A lone tryptophan stood out among the mostly small or polar residues of one site on isomaltosyltransferase (ctsY) from Sporosarcina globispora, the target of a series of antibody Fv variants. Every structure and outcome below came from computational prediction, with nothing measured in a laboratory.

The target sequence, possibly a single domain of the enzyme, was: VEYEAEFGVQSGVSTNTNHAGYTGTGFVDGFETLGDNVAFDVSVKAAGTYTMKVRYSSGAGNGSRAIYVNNTKVTDLALPQTTSWDTWGTATFSVSLSTGLNTVKVSYDGTSSLGINFDNIAIV

The starting design was: VH: EVQLVESGGGLVQPGRSLRLSCAASGFTFDDYAIHWVRLAPGKGLEWVSGISWDSGSIGYADSVKGRFTISRDNAKNSLYLQMNSLRAEDTALYYCAKDRSWRKESYAFDVWGQGTTVTVSS VL: QSVVTQPPSASGSLGQSVTISCTGTSSDVGGYNHVSWYQQHPGKAPKLMIFYVSRRPSGVPDRFSGSKSGNTASLTVSGLQAEDEADYYCSSWAGSNLVFGGGTKLTVL

Predicted starting complex, target first:
């Protein structure tokens, strides 16, 4: 299941379409202030460890974003530089999810770096 | 303090050339896109040209394309606008303006200079 | 080339609210969220008030707000104060270039 960034709950960020290659109706950028994030309600039928992936662009360098699940930080996800702002990469992470709804955030916090274009997040 | 200071304006005849400069200070110049925006009486603000932090992306308004050339010298913290084949409609106050985003476009300009006046008249 | 339209003037009394429109097309205001608003007092450089449709830079009072519906962006100034009297310009990305509206002179009565 793919969760398009532009349909997540956005805080301090914006949906944009000015670069090619995104899925759905756009991508999210504007991660500039600590706490800026996109949140998703991710539902699973069974508790367990899941692999999730983020589709992103990082044209200015090796970026990073913090991943939160149910308000607990899980990781600082590395987002290696892409060739351009129109080129997209995929980064994966493992996460423990509870049965039912889990809030997953892609957040710019004190350990995050650079601007990025965030396209979608998915369970692999 | 973050500053942009434009220079090089003046009175010129149609068909002549001018070169505008914009000196930046108080921020890391080579991390930001910089743009030229002009203000003409009765017409308001008009975007003229923009250049990315590394000069890898350059844009021009249709009204100046082929006549104006934007460039930057990151070692000197300076932006330039070479204006050739000037016309009366190029008469305006020319600002340089900094994009707010670090090595990314936002097209939102958080720092502006006070401008330099170009008058094109016979 | 894209044209974005603002009313040439707007007015409101002290303490009231005023909304200034910025109407484009699906190729600019309707197609991109790179929409900004600038305030310009006479003889001064423009000041960024809103970016990304609705975001305020640090130091801009929360009585300035932005929104967009379809091809029209709006700047709302609530709790009008005398210093809000100025020219206001919107801007939008248009795919290969940036476009500004013609400006709105806001008068505080």
């Amino acid at each position: 299941v793919e969760y398009e960034a532009e349909f997540g709950v956005q805080s301090g960020v914006s949906t944009n379409t000015n670069h090619a290659g995104y899925t759905g109706t756009g991508f999210v950028d504007g991660f500039e202030t600590l706490g800026d994030n996109v949140a998703f309600d991710v539902s699973v039928k069974a508790a367990g460890t899941y692999t999730m992936k983020v589709r992103y662009s990082s044209g200015a360098g090796n970026g990073s974003r913090a991943i939160y699940v149910n308000n607990t930080k899980v990781t600082d996800l590395a987002l290696p530089q892409t060739t351009s702002w129109d080129t997209w990469g995929t980064a994966t992470f493992s996460v423990s999810l509870s049965t039912g709804l889990n809030t997953v955030k892609v957040s710019y916090d004190g350990t995050s770096s650079l601007g990025i274009n965030f396209d979608n997040i998915a369970i692999v | 303090e973050v500053q942009l200071v434009e220079s090089g304006g003046g009175l010129v005849q149609p068909g002549r050339s001018l070169r505008l400069s914009c000196a930046a200070s108080g921020f890391t110049f080579d991390d930001y896109a910089i743009h030229w925006v002009r203000l003409a009486p009765g017409k308001g603000l008009e975007w003229v040209s923009g250049i990315s932090w590394d000069s890898g992306s350059i844009g021009y308004a249709d009204s100046v394309k082929g006549r104006f050339t934007i460039s930057r010298d990151n070692a000197k913290n300076s932006l330039y606008l070479q204006m050739n084949s000037l016309r009366a409609e190029d008469t305006a106050l020319y600002y340089c303006a900094k994009d707010r985003s670090w090595r990314k476009e936002s097209y939102a300009f958080d720092v502006w200079g006070q401008g330099t006046t170009v008058t094109v008249s016979s | 080339q894209s044209v974005v339209t603002q009313p040439p003037s707007a007015s409101g009394s002290l303490g009231q609210s005023v909304t200034i429109s910025c109407t484009g097309t699906s190729s600019d205001v309707g197609g991109y969220n790179h929409v900004s608003w600038y305030q310009q007092h006479p003889g001064k450089a423009p000041k960024l008030m809103i970016f990304y449709v609705s975001r305020r830079p640090s130091g801009v009072p929360d009585r300035f707000s932005g929104s967009k519906s379809g091809n029209t962006a709006s700047l709302t100034v609530s709790g009008l104060q005398a210093e809000d009297e100025a020219d206001y310009y919107c801007s939008s990305w248009a795919g290969s270039n940036l476009v500004f509206g013609g400006g709105t002179k806001l008068t505080v009565l």

Numbering is sequential along each chain, and residues without a heavy-chain or light-chain label belong to the target. Each round altered the incumbent, the best design so far.

The first round swapped heavy-chain Trp102 to Phe and heavy-chain Lys104 to Arg. The tryptophan had rested on Ala60 and Leu114, while the lysine lay against Trp85, formed a salt bridge with Asp29 and hydrogen-bonded to Asn117. Applied to the incumbent, the pair strongly disfavored predicted binding. No reliable pose emerged. Arginine's broader head may have fitted poorly, but neither swap was tested alone.

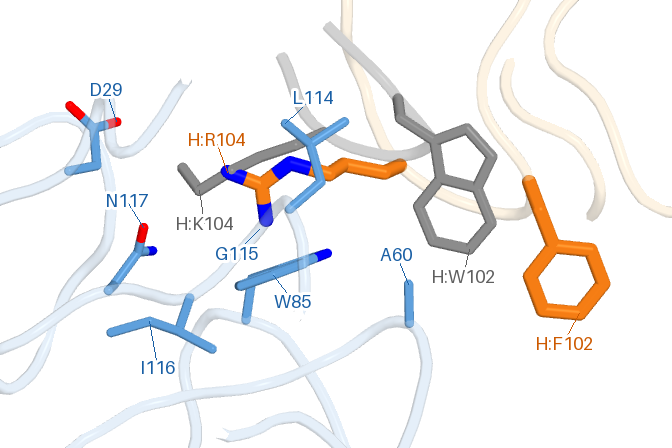
Heavy-chain Trp102 to Phe and Lys104 to Arg, old side chains gray and new orange, with target residues including Asp29, Trp85 and Leu114 in blue. The close-ups each come from a single predicted structure, whose polar contacts are dashed; the discussion ignores those that don't recur across predictions.

Next came heavy-chain Trp102 to Val, removing the ring from Ala60 and Leu114, and heavy-chain Arg103 to Ser, replacing a residue that grazed Ala60 and Trp85. For this pair, modelled binding was about steady, and the incumbent stayed. Both new residues made only glancing contact, but heavy-chain Trp53 settled against Ala60, perhaps compensating.

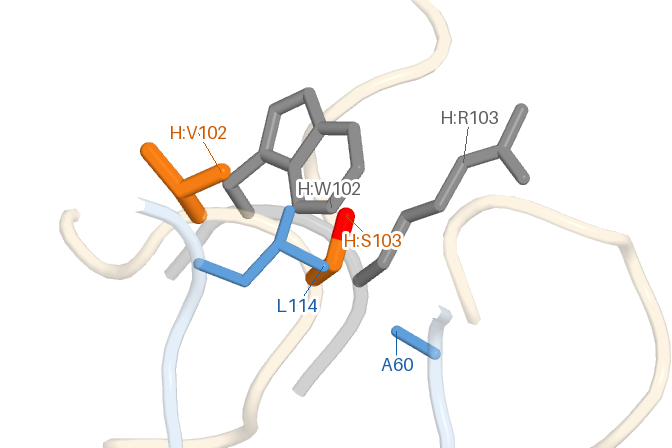
Heavy-chain Trp102 to Val and Arg103 to Ser, with target Ala60 and Leu114.

Heavy-chain Trp102 to Val was then paired with light-chain His34 to Tyr, whose histidine had hydrogen-bonded to Asn16 and touched Asn18. With these introduced, the computed verdict was impairment. The valine only brushed Gly115, while the tyrosine hydrogen-bonded to Asn18 and Asp29. These contacts did not clearly explain the decline.

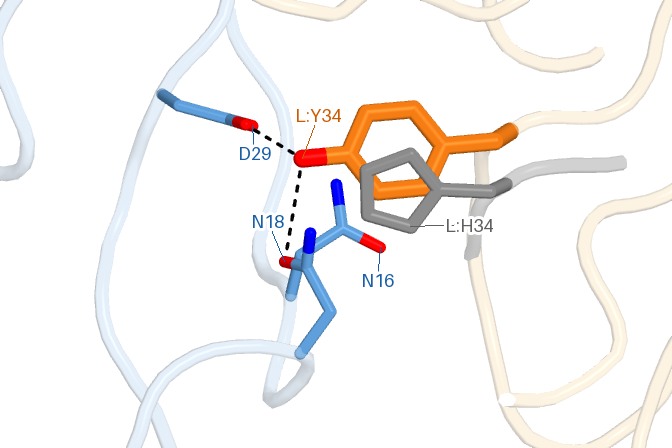
Light-chain His34 to Tyr, with target Asn16, Asn18 and Asp29.

The fourth round combined heavy-chain Ser101 to Trp, replacing a hydrogen-bond partner of Glu32, with heavy-chain Trp102 to Tyr, beside Ala60 and Leu114. The pair was predicted to be favorable for binding and was carried forward. The new tryptophan lay on Gly30, and the tyrosine kept its predecessor's contacts. Glycine leaves backbone open to a flat ring, which may have helped, although the swaps were not separated.

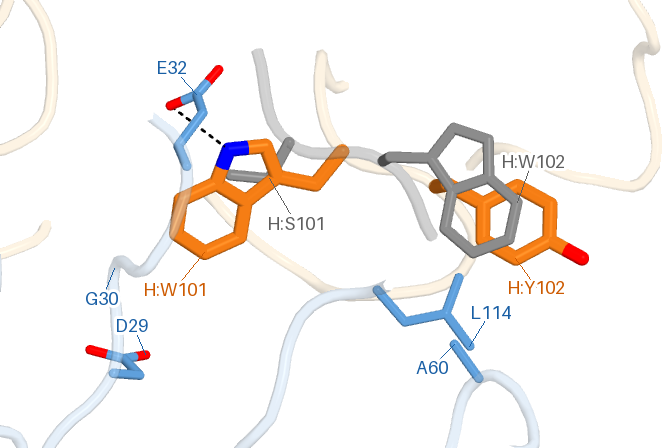
Heavy-chain Ser101 to Trp and Trp102 to Tyr, with target Gly30, Glu32, Ala60 and Leu114.

The next round tried heavy-chain Trp101 to Lys, over Gly30, and heavy-chain Tyr102 to Trp, against Ala60 and Leu114. Binding dropped steeply, according to the model, and the antibody could not be placed with confidence. Since the starting design had tolerated tryptophan at heavy-chain position 102, the lysine was the likelier cause.

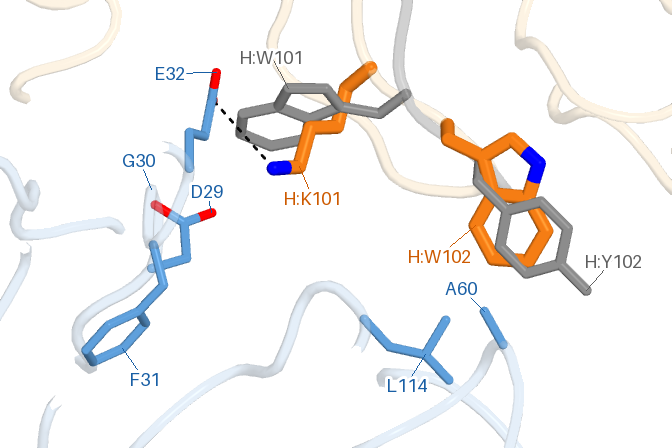
Heavy-chain Trp101 to Lys and Tyr102 to Trp, with target Gly30, Glu32, Ala60 and Leu114.

Heavy-chain Glu105 to Gln followed, together with light-chain Arg55 to Gln. In the starting design the glutamate had hydrogen-bonded to Asn18 and His19, close to the like charge of Asp29; in the incumbent the arginine bonded to the Gly12 backbone. Applied together, the swaps heavily disfavored modelled binding. No dependable pose remained, leaving it unclear which loss mattered.

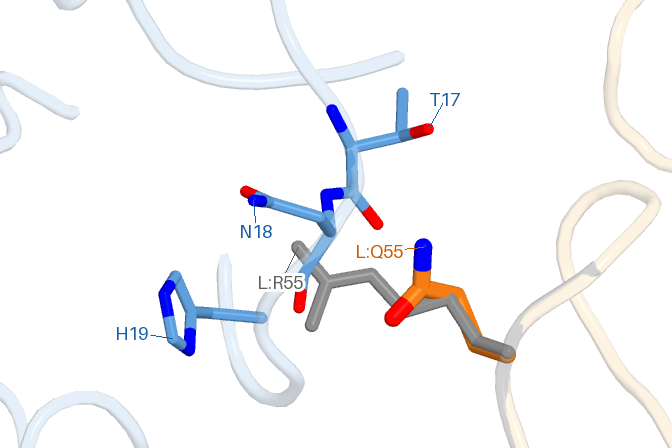
Light-chain Arg55 to Gln, with the old binder laid onto the new pose and target Thr17, Asn18 and His19 drawn.

Light-chain Arg55 to Met changed only the residue bonded to Gly12. For this swap, predicted binding was lower. Methionine merely skimmed Thr33. It retained much of arginine's length but could donate no side-chain hydrogen bond, which suggested that this spot called for a polar tip.

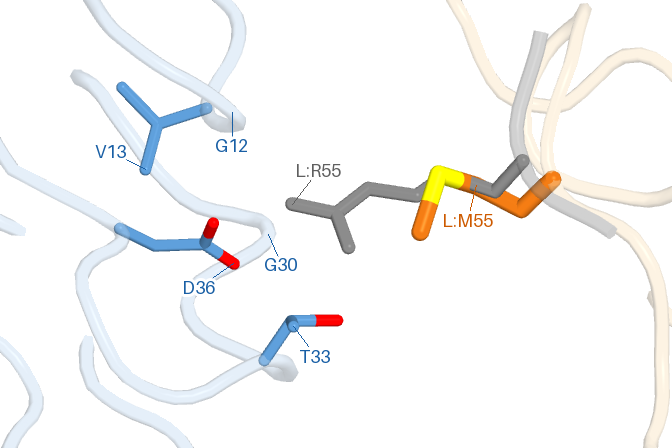
Light-chain Arg55 to Met, with target Gly12, Thr33 and Asp36.

The eighth round joined light-chain Arg55 to Lys, again at Gly12, with light-chain Trp93 to Tyr, where the tryptophan had scarcely reached Asn18. With both introduced, the computed verdict was improvement, and the variant became the incumbent. Lysine hydrogen-bonded to the backbones of Gly12 and Gly30 and formed a salt bridge with Asp36, while tyrosine rested against Asn18. The compact charged tip, the better-seated ring or both could have been responsible.

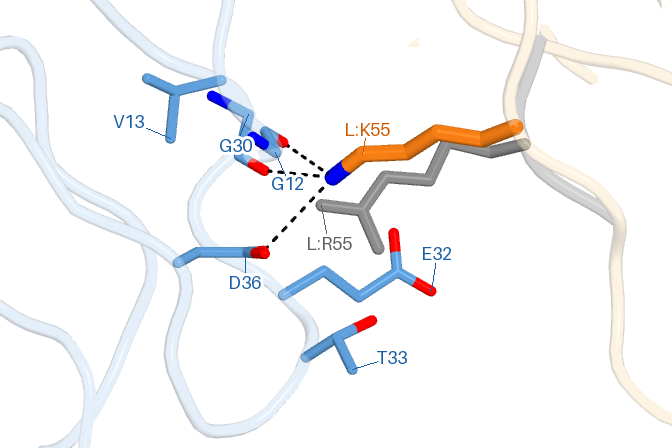
Light-chain Arg55 to Lys, with target Gly12, Gly30 and Asp36.

Light-chain Tyr93 to Glu then replaced the ring lying on Asn18. It was predicted to be highly unfavorable for binding. Glutamate still touched Asn18 and even hydrogen-bonded to it, but heavy-chain Trp101 lost its seat on Gly30 and its bond to Glu32. Added negative charge may have unsettled the fit against an already acidic site.

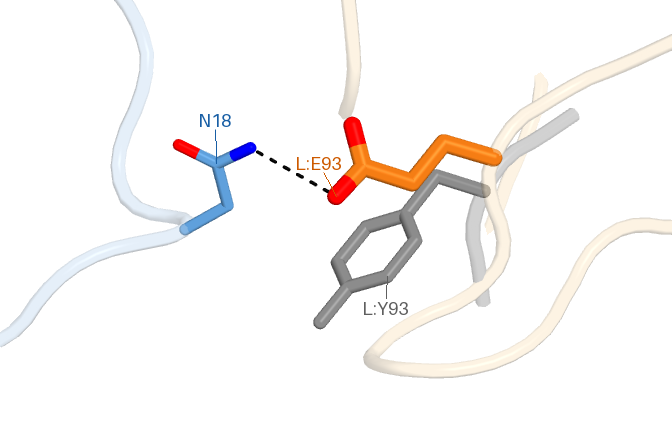
Light-chain Tyr93 to Glu, with target Asn18.

The tenth round tried heavy-chain Trp101 to Asp and light-chain Lys55 to Arg. The tryptophan had engaged Gly30 and Glu32, and the lysine Gly12, Gly30 and Asp36. Binding fell sharply in the model, which found no trustworthy pose. Arginine had served in earlier incumbents, so suspicion fell mainly on exchanging a broad ring for a carboxylate near Glu32.

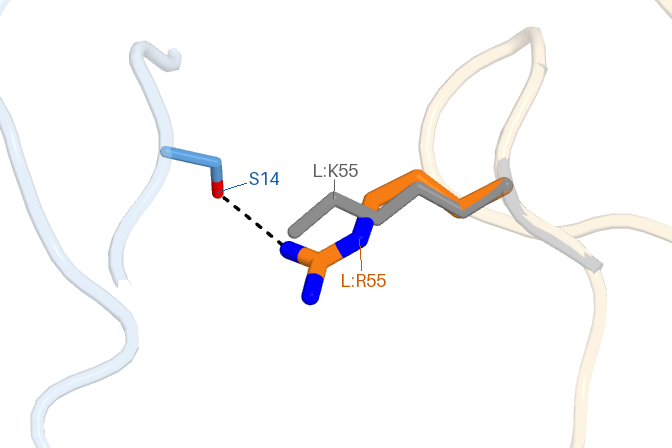
Light-chain Lys55 to Arg, with the old binder laid onto the new pose and target Ser14 drawn.

Light-chain His34 to Tyr returned on its own, at a histidine now lying against Asn16 and Asn18. Applied to this incumbent, it strongly favored predicted binding and was kept. Tyrosine both packed against and hydrogen-bonded to Asn16, Asn18 and Asp29, its longer reach apparently spanning this polar patch. The decline in the third round therefore probably reflected the accompanying valine or the different surrounding residues.

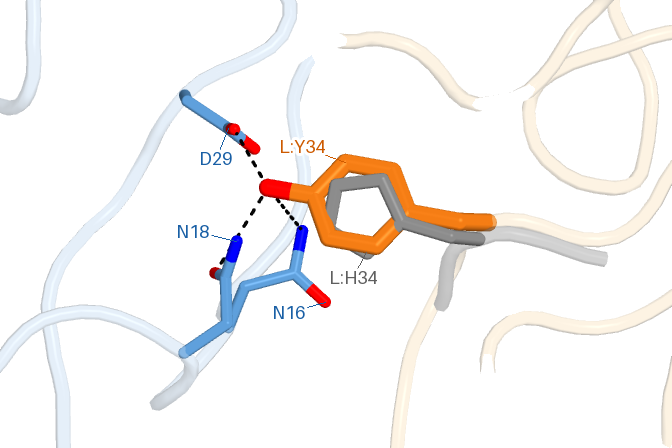
Light-chain His34 to Tyr, with target Asn16, Asn18 and Asp29.

Heavy-chain Arg103 to Trp altered a residue that now leaned on Ala60 and bonded through its backbone to Trp85. For this swap, modelled binding was much lower. Tryptophan kept those contacts and added Gly61 and Leu114, but heavy-chain Tyr102 lost Ala60. The adjacent rings may have competed for one small surface; lost charge seemed a weaker explanation, since serine had been tolerated in the second round.

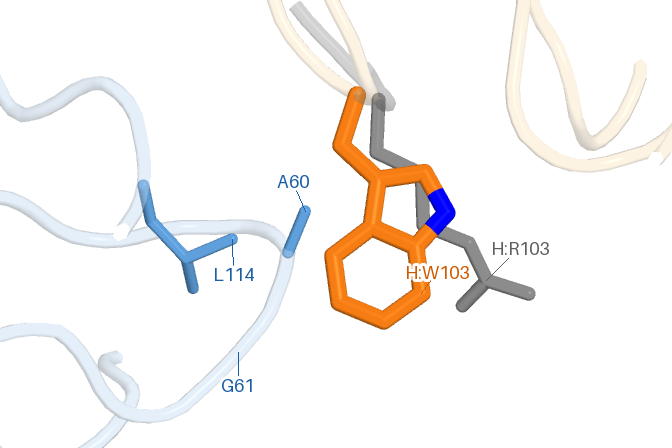
Heavy-chain Arg103 to Trp, with target Ala60, Gly61 and Leu114.

Light-chain Tyr52 to His replaced a ring that covered Val13, Ser14, Asp29 and Gly30, with hydrogen bonds to Ser14 and Asp29. With it introduced, the computed verdict was essentially no change, and the tyrosine stayed. Histidine made no lasting contact with the target. Heavy-chain Trp101 gained contact with Asp29, but that hardly explained why so much could be lost so cheaply.

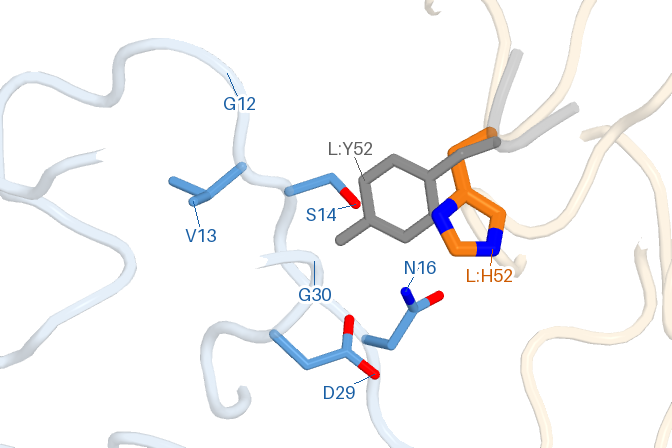
Light-chain Tyr52 to His, with target Val13, Ser14, Asp29 and Gly30.

Another round paired light-chain Tyr32 to His, beside Asn18, with light-chain Tyr34 to Asp, at the ring spanning Asn16, Asn18 and Asp29. The pair was predicted to be very unfavorable for binding. Histidine bonded to the Thr15 backbone and aspartate to Ser14 and Asn16, while light-chain Asn33 lost its bonds to Thr15 and Asn16. Repulsion between the new aspartate and nearby Asp29 was a plausible cause, though not isolated.

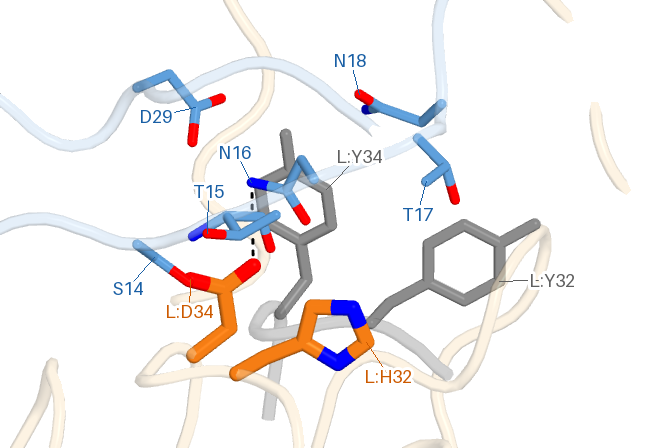
Light-chain Tyr32 to His and Tyr34 to Asp, with target Ser14, Thr15, Asn16, Asn18 and Asp29.

The best design overall came from the eleventh round and ranked far above the start, with a confidently predicted interface. It carried heavy-chain Ser101 to Trp and Trp102 to Tyr, and light-chain His34 to Tyr, Arg55 to Lys and Trp93 to Tyr.

Its sequence was: VH: EVQLVESGGGLVQPGRSLRLSCAASGFTFDDYAIHWVRLAPGKGLEWVSGISWDSGSIGYADSVKGRFTISRDNAKNSLYLQMNSLRAEDTALYYCAKDRWYRKESYAFDVWGQGTTVTVSS VL: QSVVTQPPSASGSLGQSVTISCTGTSSDVGGYNYVSWYQQHPGKAPKLMIFYVSKRPSGVPDRFSGSKSGNTASLTVSGLQAEDEADYYCSSYAGSNLVFGGGTKLTVL

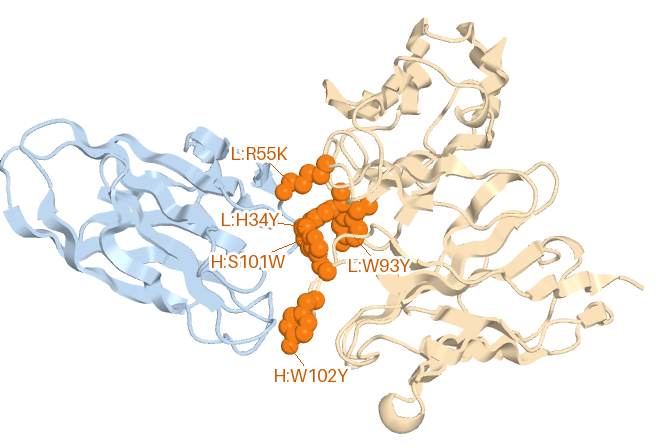
The whole final complex, target pale blue and binder pale orange, with side chains that differ from the start as orange spheres.

Overall, the predictions favored aromatic rings with polar groups against this target's glycines and asparagines, and positive charges opposite its acids. The clearest case was light-chain Tyr34 across Asn16, Asn18 and Asp29. Paired swaps supported heavy-chain Trp101 over Gly30 with heavy-chain Tyr102 on Ala60 and Leu114, and light-chain Lys55 at Gly12 and Asp36 with light-chain Tyr93 on Asn18. Heavy-chain Arg100 and Lys104 supplied salt bridges to target Glu32 and Asp29, though neither was varied alone, while light-chain position 52 tolerated histidine.

The predictions disfavored variants with new acids at heavy-chain position 101 or light-chain positions 34 and 93, an uncharged residue at light-chain position 55, or a bulky ring at heavy-chain position 103. Extra contacts at a swapped residue did not ensure better predicted binding, particularly when other residues lost theirs.